# Antibody variants against the NIF system FeS cluster assembly NifU C-terminal domain-containing protein

Target sequence: MREKVEAALQQVRPALLADGGDVQLIDVKDGVVKVKLTGACGGCPMATMTLKGGIERVLKEKVPGVKEVVAV

Starting Fv, with heavy chain (HC) and light chain (LC) each numbered sequentially: VH: QVQLVQSGAEVKKPGASVKVSCKASGYTSAASPLNWMRQAPGQGLEWMGWIIELFDMAKYADKFQGRVTFTLDTSISTAYMELSRLRSDDTAVYYCARGKSLAMYFAYWGQGTLVTVSS VL: DVVMTQSPLSLPVTLGQPASISCRSSQSLLDSDGDNFLHWYLQKPGQSPQLLIYKASNRASGVPDRFSGSGSGTDFTLKISRVEAEDVGVYYCMQSFTEPATFGQGTKLEIK

Predicted complex (target, then binder):
């Protein structure tokens, strides 16, 4: 699962990097994916929830068995 | 730099739907939300939600959930807002707007589209 | 939803005099990085809103320095040091800390 999750994250990272942010994979366990949002992608709750929701949608679509994404 | 140009005014009857377009010129980020607002005559501004290309994802304010749909046609740099089951109190000017990058403070606004709902 | 309350709702001002508009939020707009997600817009007659101030105190590009914003948490103020005829319109505060984004009722500034 981790390798598929990393591959899917690589599809969104270029757009985040262009905006001064990034997402890092921290852990994959029992269908729960932990990520770290950095730079412009961190900070206010509204931006964090938006990005977490968007990443979760992408991962659930592309990686079977993903249940949720949590930001750390 | 970024310009947002919206479709022309519309007159609709109650129960109908309306689809407003918002065409962008200049560079826009796939991660940058495009927001929709409306303003009833003589009233303040109301946020309706946003759409983000990168995630193929839209978010709607609870008030509009179930009646509004946001879509994108990226081949022509155009966003759409469709509002269904129109009522007379949906009469308003509808705006598309966005900030730079992920910003939720809007530096770029469309010119507005008047939608009039009358019998 | 976060309620944004502006005062006054109507603001007649003599040309060349200062003006001040208050915006109060029903909850804090201050994030963990010390930013306040409170923004000010001007809507001139017949026009779309235009961004004046973002994150409480930062002037948007092209906005004259007679406009300034201040405040933190729940209490915010927009000041115009010397009102000009082009400043006529409706001023809105907006919060973008929590969905849904919400606007104040507006303050109509006009020359008396």
């Amino acid at each position: 699962m981790r390798e598929k999750v990393e591959a899917a994250l690589q599809q969104v990272r270029p757009a985040l990097l262009a905006d001064g942010g990034d997402v890092q994979l921290i852990d994959v366990k029992d269908g729960v994916v932990k990520v770290k949002l950095t730079g412009a992608c961190g900070g206010c709750p509204m931006a964090t929830m938006t990005l977490k929701g968007g990443i979760e949608r992408v991962l659930k679509e592309k990686v079977p068995g993903v249940k949720e994404v949590v930001a750390v | 730099q970024v310009q947002l140009v919206q479709s022309g005014a519309e007159v609709k009857k109650p129960g109908a739907s309306v689809k407003v377009s918002c065409k962008a010129s200049g560079y826009t980020s796939a991660a940058s939300p495009l927001n929709w607002m409306r303003q009833a005559p003589g009233q303040g501004l109301e946020w309706m939600g946003w759409i983000i290309e990168l995630f193929d994802m839209a978010k709607y304010a609870d008030k509009f959930q179930g009646r509004v749909t946001f879509t994108l046609d990226t081949s022509i740099s155009t966003a759409y807002m469709e509002l269904s089951r129109l009522r007379s109190d949906d009469t308003a000017v509808y705006y598309c707007a966005r900030g730079k990058s992920l910003a939720m403070y809007f530096a770029y606004w469309g010119q507005g589209t008047l939608v009039t709902v009358s019998s | 939803d976060v309620v944004m309350t502006q005062s006054p709702l109507s603001l007649p001002v003599t040309l060349g005099q200062p003006a001040s508009i208050s915006c109060r939020s029903s909850q804090s707009l201050l994030d963990s990085d010390g930013d306040n997600f409170l923004h000010w817009y001007l809507q001139k007659p017949g026009q779309s809103p235009q961004l004046l101030i973002y994150k409480a105190s930062n002037r948007a590009s092209g906005v004259p320095d007679r406009f300034s914003g201040s405040g933190s948490g729940t209490d915010f103020t927009l000041k115009i040091s010397r009102v000009e005829a082009e400043d006529v319109g409706v001023y809105y505060c907006m919060q973008s800390f929590t969905e849904p984004a919400t606007f104040g009722q507006g303050t109509k500034l006009e020359i008396k």

All structures and binding effects described here are computed predictions, not measurements.

## CDR-H1, CDR-H3 and the LC loops

Variant 1 changes A to P at HC position 30 and D to Y at LC position 31. Predicted binding improves over the starting design. HC P30 rests on target A15, where alanine had no stable contact. LC D31 only grazed target G43, whereas the tyrosine lies across G43, C44 and P45. Either added surface could account for the gain, and both mutations enter the baseline.

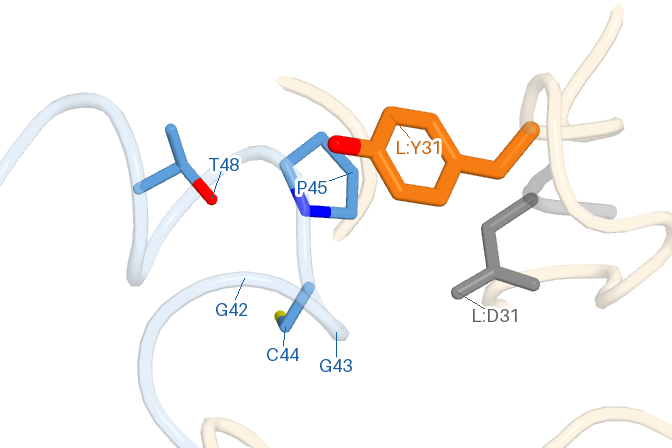
D to Y at LC position 31, with the old side chain gray, the new one orange and target G42, G43, C44, P45 and T48 blue. The close-ups each come from a single predicted structure, whose polar contacts are dashed; the description keeps to bonds found in a majority of the models.

Variant 2, M to W at HC position 104, is predicted to be a far better binder than the baseline. Methionine reached only target M46, while tryptophan covers C44, M46, A47 and T50, and LC E99 gains contact with target M49. The broad indole probably fills this largely nonpolar patch better than a thin, flexible chain. The mutation is kept.

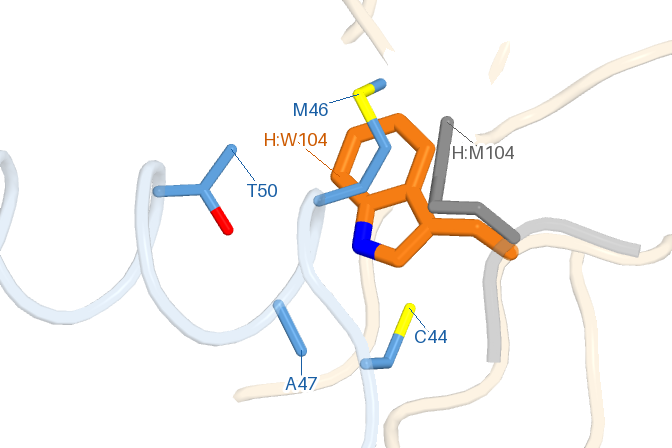
M to W at HC position 104, with target C44, M46, A47 and T50.

Variant 3, D to N at LC position 33 with A to I at LC position 101, is modelled as a better binder than the baseline. LC N33 hydrogen-bonds to the backbone of target G43, which aspartate merely brushed, and LC I101 reaches target M46, which alanine did not. LC Y31 loses a hydrogen bond to the target G42 backbone. Both mutations join the baseline, their separate contributions unresolved.

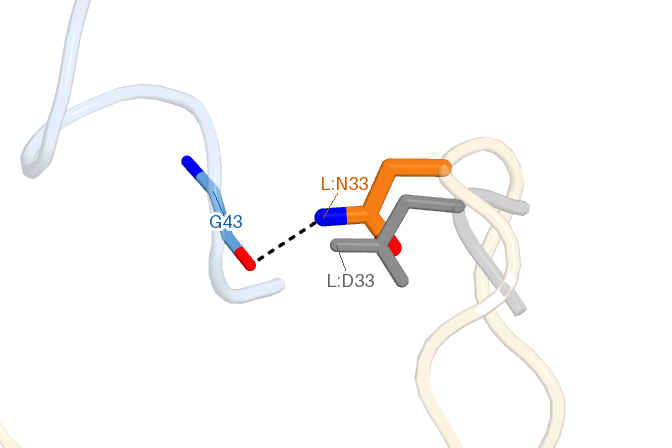
D to N at LC position 33, with target G43.

## Aromatic contacts along the target helix

Variant 4 changes F to Q at HC position 55 and S to F at LC position 96. Much predicted affinity is lost, and the baseline stands. HC F55 normally lies against target L51, G54, I55 and V58, while LC S96 skims target P45 and M46. The variant cannot be placed reliably, so lost hydrophobic packing and crowding are only possible explanations.

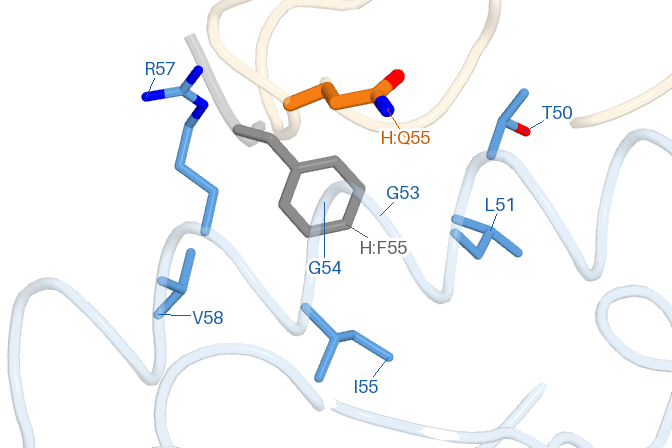
F to Q at HC position 55, with target L51, G54, I55, R57 and V58.

Variant 5 changes W to F at HC position 104 and F to L at LC position 97. The modelled complex suggests looser binding, and neither is kept. LC L97 still meets target P45, but HC F104 misses target C44. LC Y31 also loses target G43 and C44, and LC E99 loses target M49. The smaller side chains may support their neighbours less well.

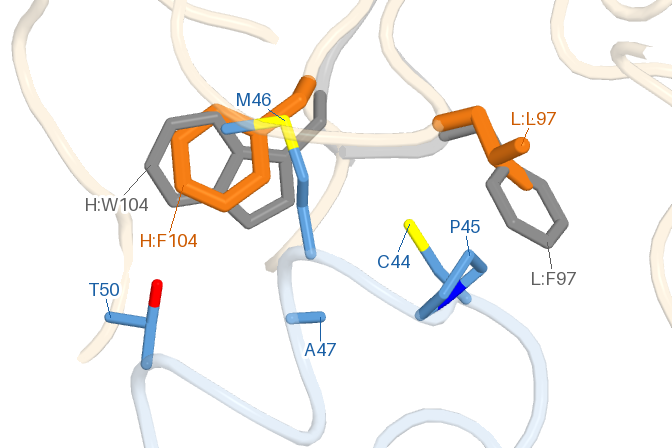
W to F at HC position 104 and F to L at LC position 97, with target C44–A47 and T50.

Variant 6, W to S at HC position 50 with F to W at HC position 55, is expected to grip less tightly and is dropped. Serine gives up tryptophan's contact with target T50. HC W55 keeps phenylalanine's packing and adds target V12, but loses the backbone hydrogen bond to target R57. The extra nonpolar contact apparently cannot offset these losses.

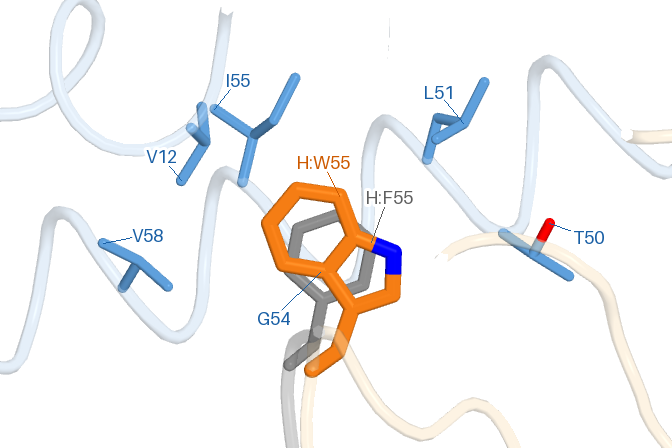
F to W at HC position 55, with target V12, L51, G54, I55 and V58.

Variant 7 changes W to M at HC position 104 and E to S at LC position 99. Predicted binding deteriorates, so the baseline stays. Methionine retains only target M46 from the tryptophan's patch. Serine scarcely reaches that residue, whereas glutamate lay against target M46 and M49. Both mutations thus reduce coverage of the helix.

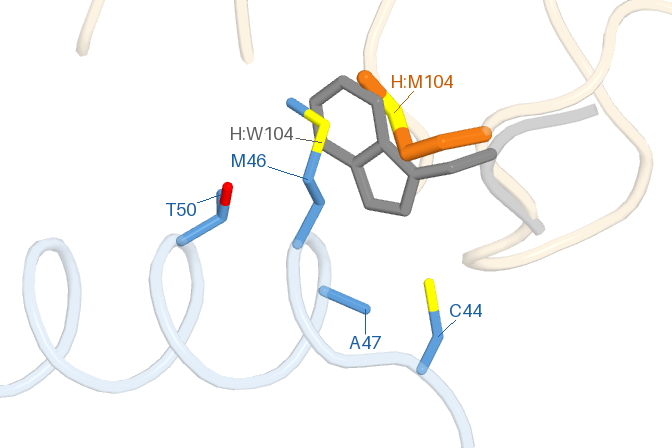
W to M at HC position 104, with target C44, M46, A47 and T50.

## The target's G42–P45 segment and adjoining helix

Variant 8, Y to W at LC position 31 with N to L at LC position 33, is predicted to bind on par with the baseline and is not adopted. Tryptophan keeps target P45 but loses G43 and C44. Leucine trades the hydrogen bond to target G43 for a glancing contact with G42. The contacts do not explain why these losses are tolerated.

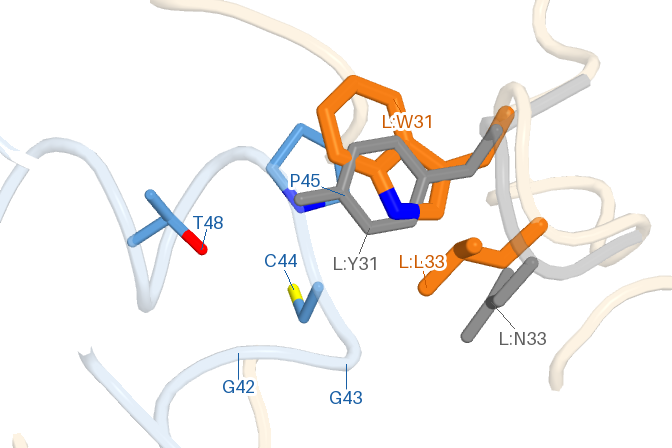
Y to W at LC position 31 and N to L at LC position 33, with target G42–P45.

Variant 9, F to D at HC position 55 with S to I at LC position 96, is modelled as a far worse binder and is discarded. No dependable structure emerges. A charge facing target L51, I55 and V58 is plausibly costly, though added bulk beside target P45 and M46 may also matter.

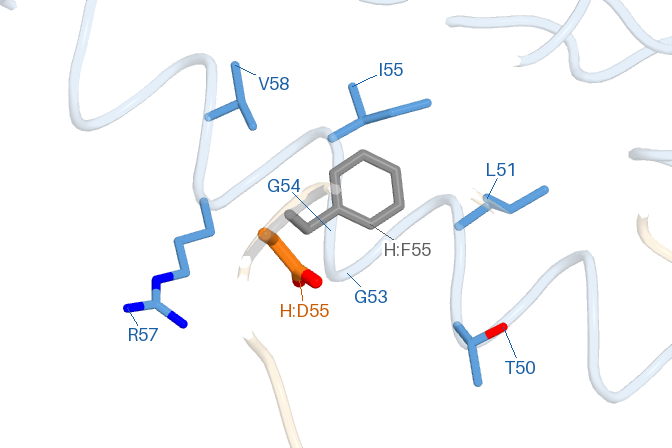
F to D at HC position 55, with target L51, G54, I55, R57 and V58.

Variant 10 changes only W to N at HC position 104. Predicted affinity falls, so tryptophan stays. Asparagine touches just target M46, and LC E99 loses target M49. This isolated mutation supports the inference that the large ring matters because it spans target C44 to T50.

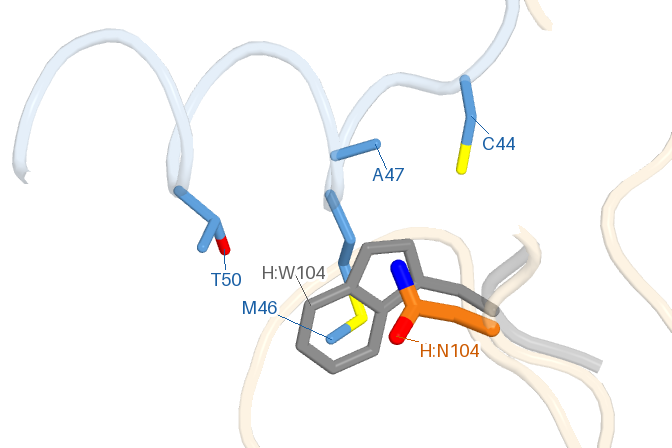
W to N at HC position 104, with target C44, M46, A47 and T50.

Variant 11 changes F to Y at LC position 37 and F to L at LC position 97. Modelling suggests that this loosens binding, leaving the baseline unchanged. Both positions keep their packing, and tyrosine adds a hydrogen bond to the target G43 backbone. However, LC Y31 loses target G43 and C44, as in variant 5, which hints that the shared leucine unsettles it.

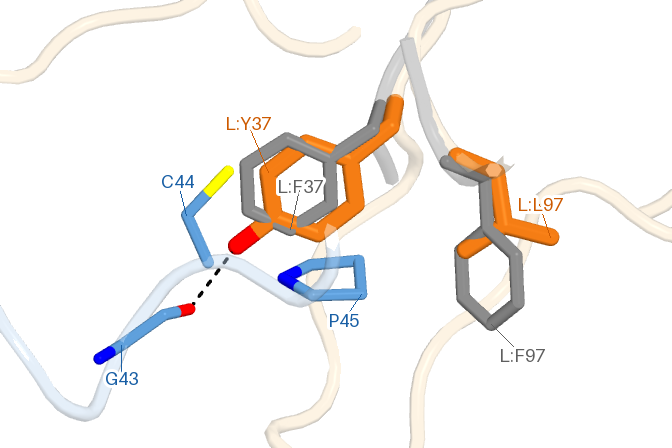
F to Y at LC position 37 and F to L at LC position 97, with target G43–P45.

Variant 12, W to M at HC position 104 with E to D at LC position 99, is expected to hold the target less tightly and is set aside. Methionine again meets only target M46. Aspartate preserves the charge yet loses target M49 and barely reaches M46, suggesting that glutamate's length or support from HC W104 sustains those contacts.

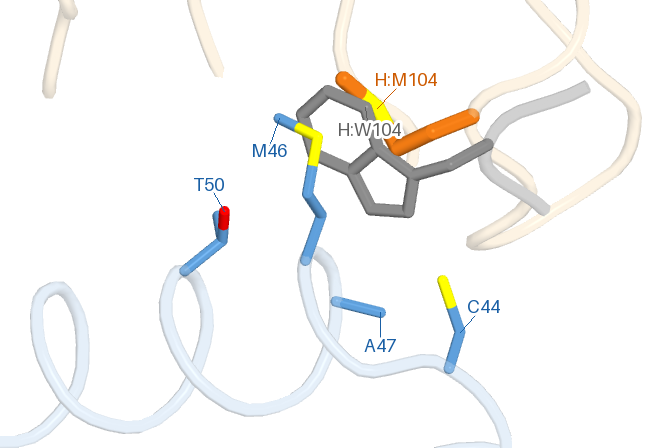
W to M at HC position 104, with target C44, M46, A47 and T50.

Variant 13 changes W to P at HC position 104 and Y to D at LC position 31. Predicted binding deteriorates sharply, and neither is retained. Proline keeps only target C44, and aspartate only target P45. Removing both rings strips adjacent surfaces, which a new salt bridge between HC D56 and target R57 apparently cannot make up for.

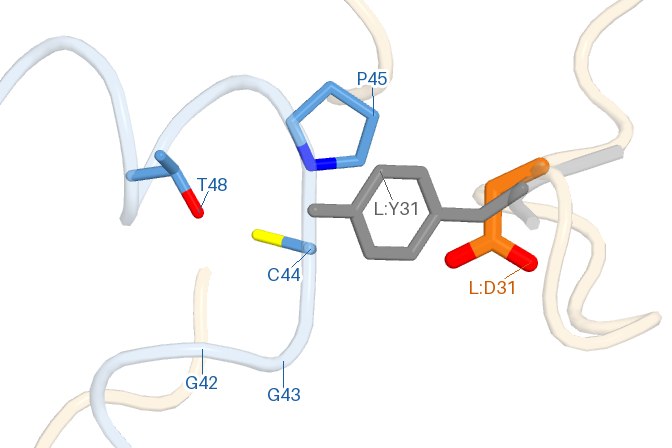
Y to D at LC position 31, with target G42–P45 and T48.

## CDR-H2, CDR-H3 and CDR-L1

Variant 14, F to Q at HC position 55 with L to M at HC position 102, is predicted to be a far poorer binder and is dropped. Methionine preserves leucine's contacts with target D19, A40 and C41. Glutamine hydrogen-bonds to the target T50 backbone but leaves I55 and V58, making lost hydrophobic packing the likelier cause.

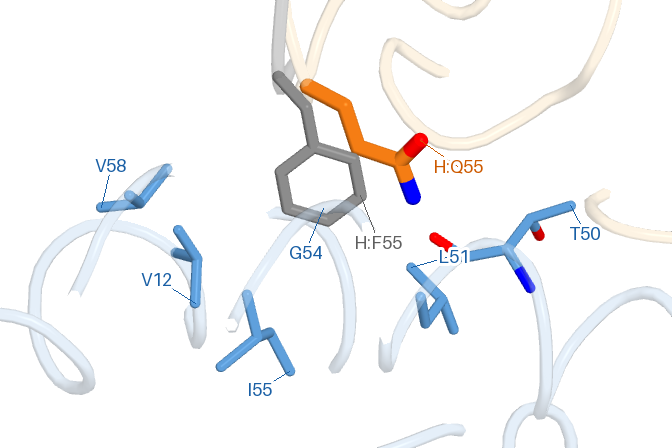
F to Q at HC position 55, with target T50, L51, G54, I55 and V58.

Variant 15, F to N at HC position 55 with F to W at LC position 37, is modelled as a much worse binder, so the baseline holds. LC W37 covers target C44 and P45 as phenylalanine did. Asparagine bonds to the target T50 backbone but loses L51, I55 and V58. Again, a polar contact seems a poor substitute for the ring.

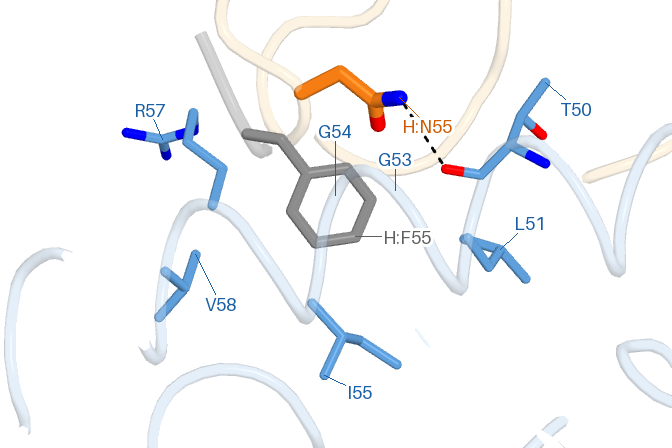
F to N at HC position 55, with target T50, L51, G54, I55 and V58.

Variant 16 changes M to L at HC position 57 and W to F at HC position 104. Computed affinity declines, and neither is kept. Leucine retains target R57 but loses G53 and G54, while phenylalanine loses target C44 and A47. HC L102 also shifts from target D19, A40 and C41 to A47 and L51, so several causes are possible.

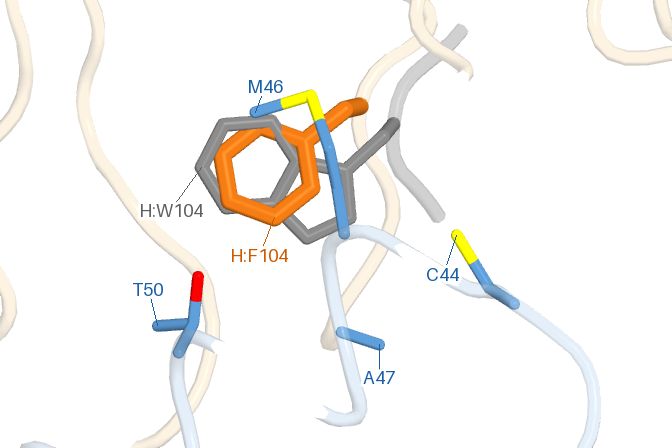
W to F at HC position 104, with target C44, M46, A47 and T50.

Variant 17 changes W to G at HC position 50 and M to T at HC position 57. The modelled complex suggests far looser binding, and the baseline stands. Glycine has no side chain to cover target T50, and threonine keeps only target R57. Methionine's length may be what lets it reach the backbone exposed at target G53 and G54.

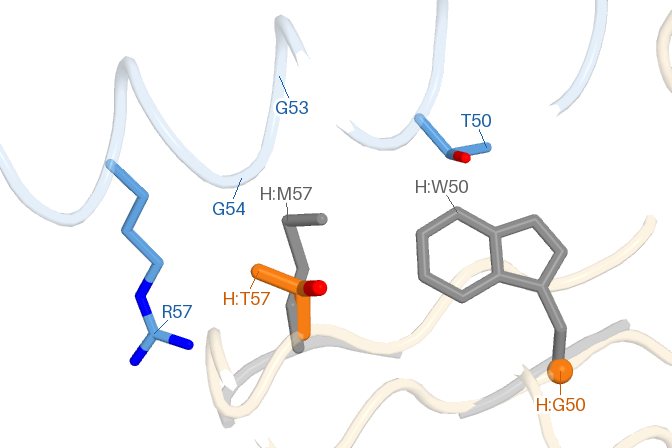
W to G at HC position 50 and M to T at HC position 57, with target T50, G53, G54 and R57.

Variant 18, F to K at LC position 37, is expected to grip less tightly and is not adopted. Lysine keeps target C44 and P45 and adds a hydrogen bond to the G43 backbone, so contacts alone do not explain the decline. Partly burying a flexible, charged side chain may be costly.

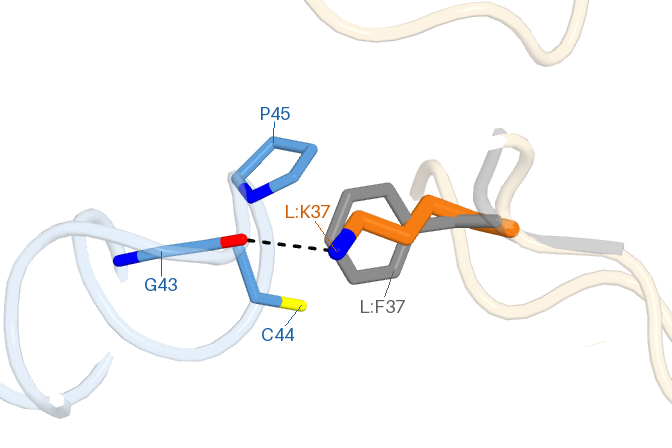
F to K at LC position 37, with target G43, C44 and P45.

## The whole interface

Variant 3 is the best design overall, with far stronger predicted binding than the start. It carries HC P30 and W104 together with LC Y31, N33 and I101.

Final sequence: VH: QVQLVQSGAEVKKPGASVKVSCKASGYTSPASPLNWMRQAPGQGLEWMGWIIELFDMAKYADKFQGRVTFTLDTSISTAYMELSRLRSDDTAVYYCARGKSLAWYFAYWGQGTLVTVSS VL: DVVMTQSPLSLPVTLGQPASISCRSSQSLLYSNGDNFLHWYLQKPGQSPQLLIYKASNRASGVPDRFSGSGSGTDFTLKISRVEAEDVGVYYCMQSFTEPITFGQGTKLEIK

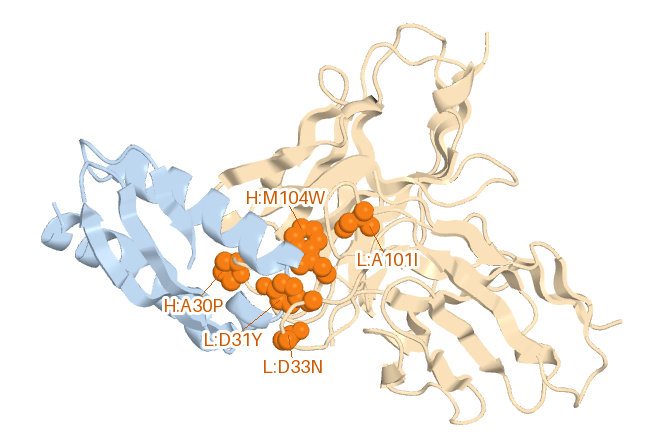
The final complex, with the target pale blue, the binder pale orange and side chains that differ from the start as orange spheres.

The predictions favor broad nonpolar coverage of the target helix. The clearest case is tryptophan at HC position 104, spanning target C44, M46, A47 and T50. Paired mutations also support HC F55 against target L51, I55 and V58, HC W50 on target T50, and HC M57 over target G53 and G54.

On the LC, the predictions favor F37 against target C44 and P45. Less certainly, they favor LC Y31 and F97 around target P45, and LC E99 and I101 at target M46. LC N33 supplies a hydrogen bond, although the LC W31 and L33 pair is predicted to serve about as well.

The predictions argue against smaller residues at HC position 104, polar or charged ones at HC position 55, and shrinking HC positions 50 and 57 together. Trading an aromatic ring for a polar side chain is disfavored even where it adds a hydrogen bond.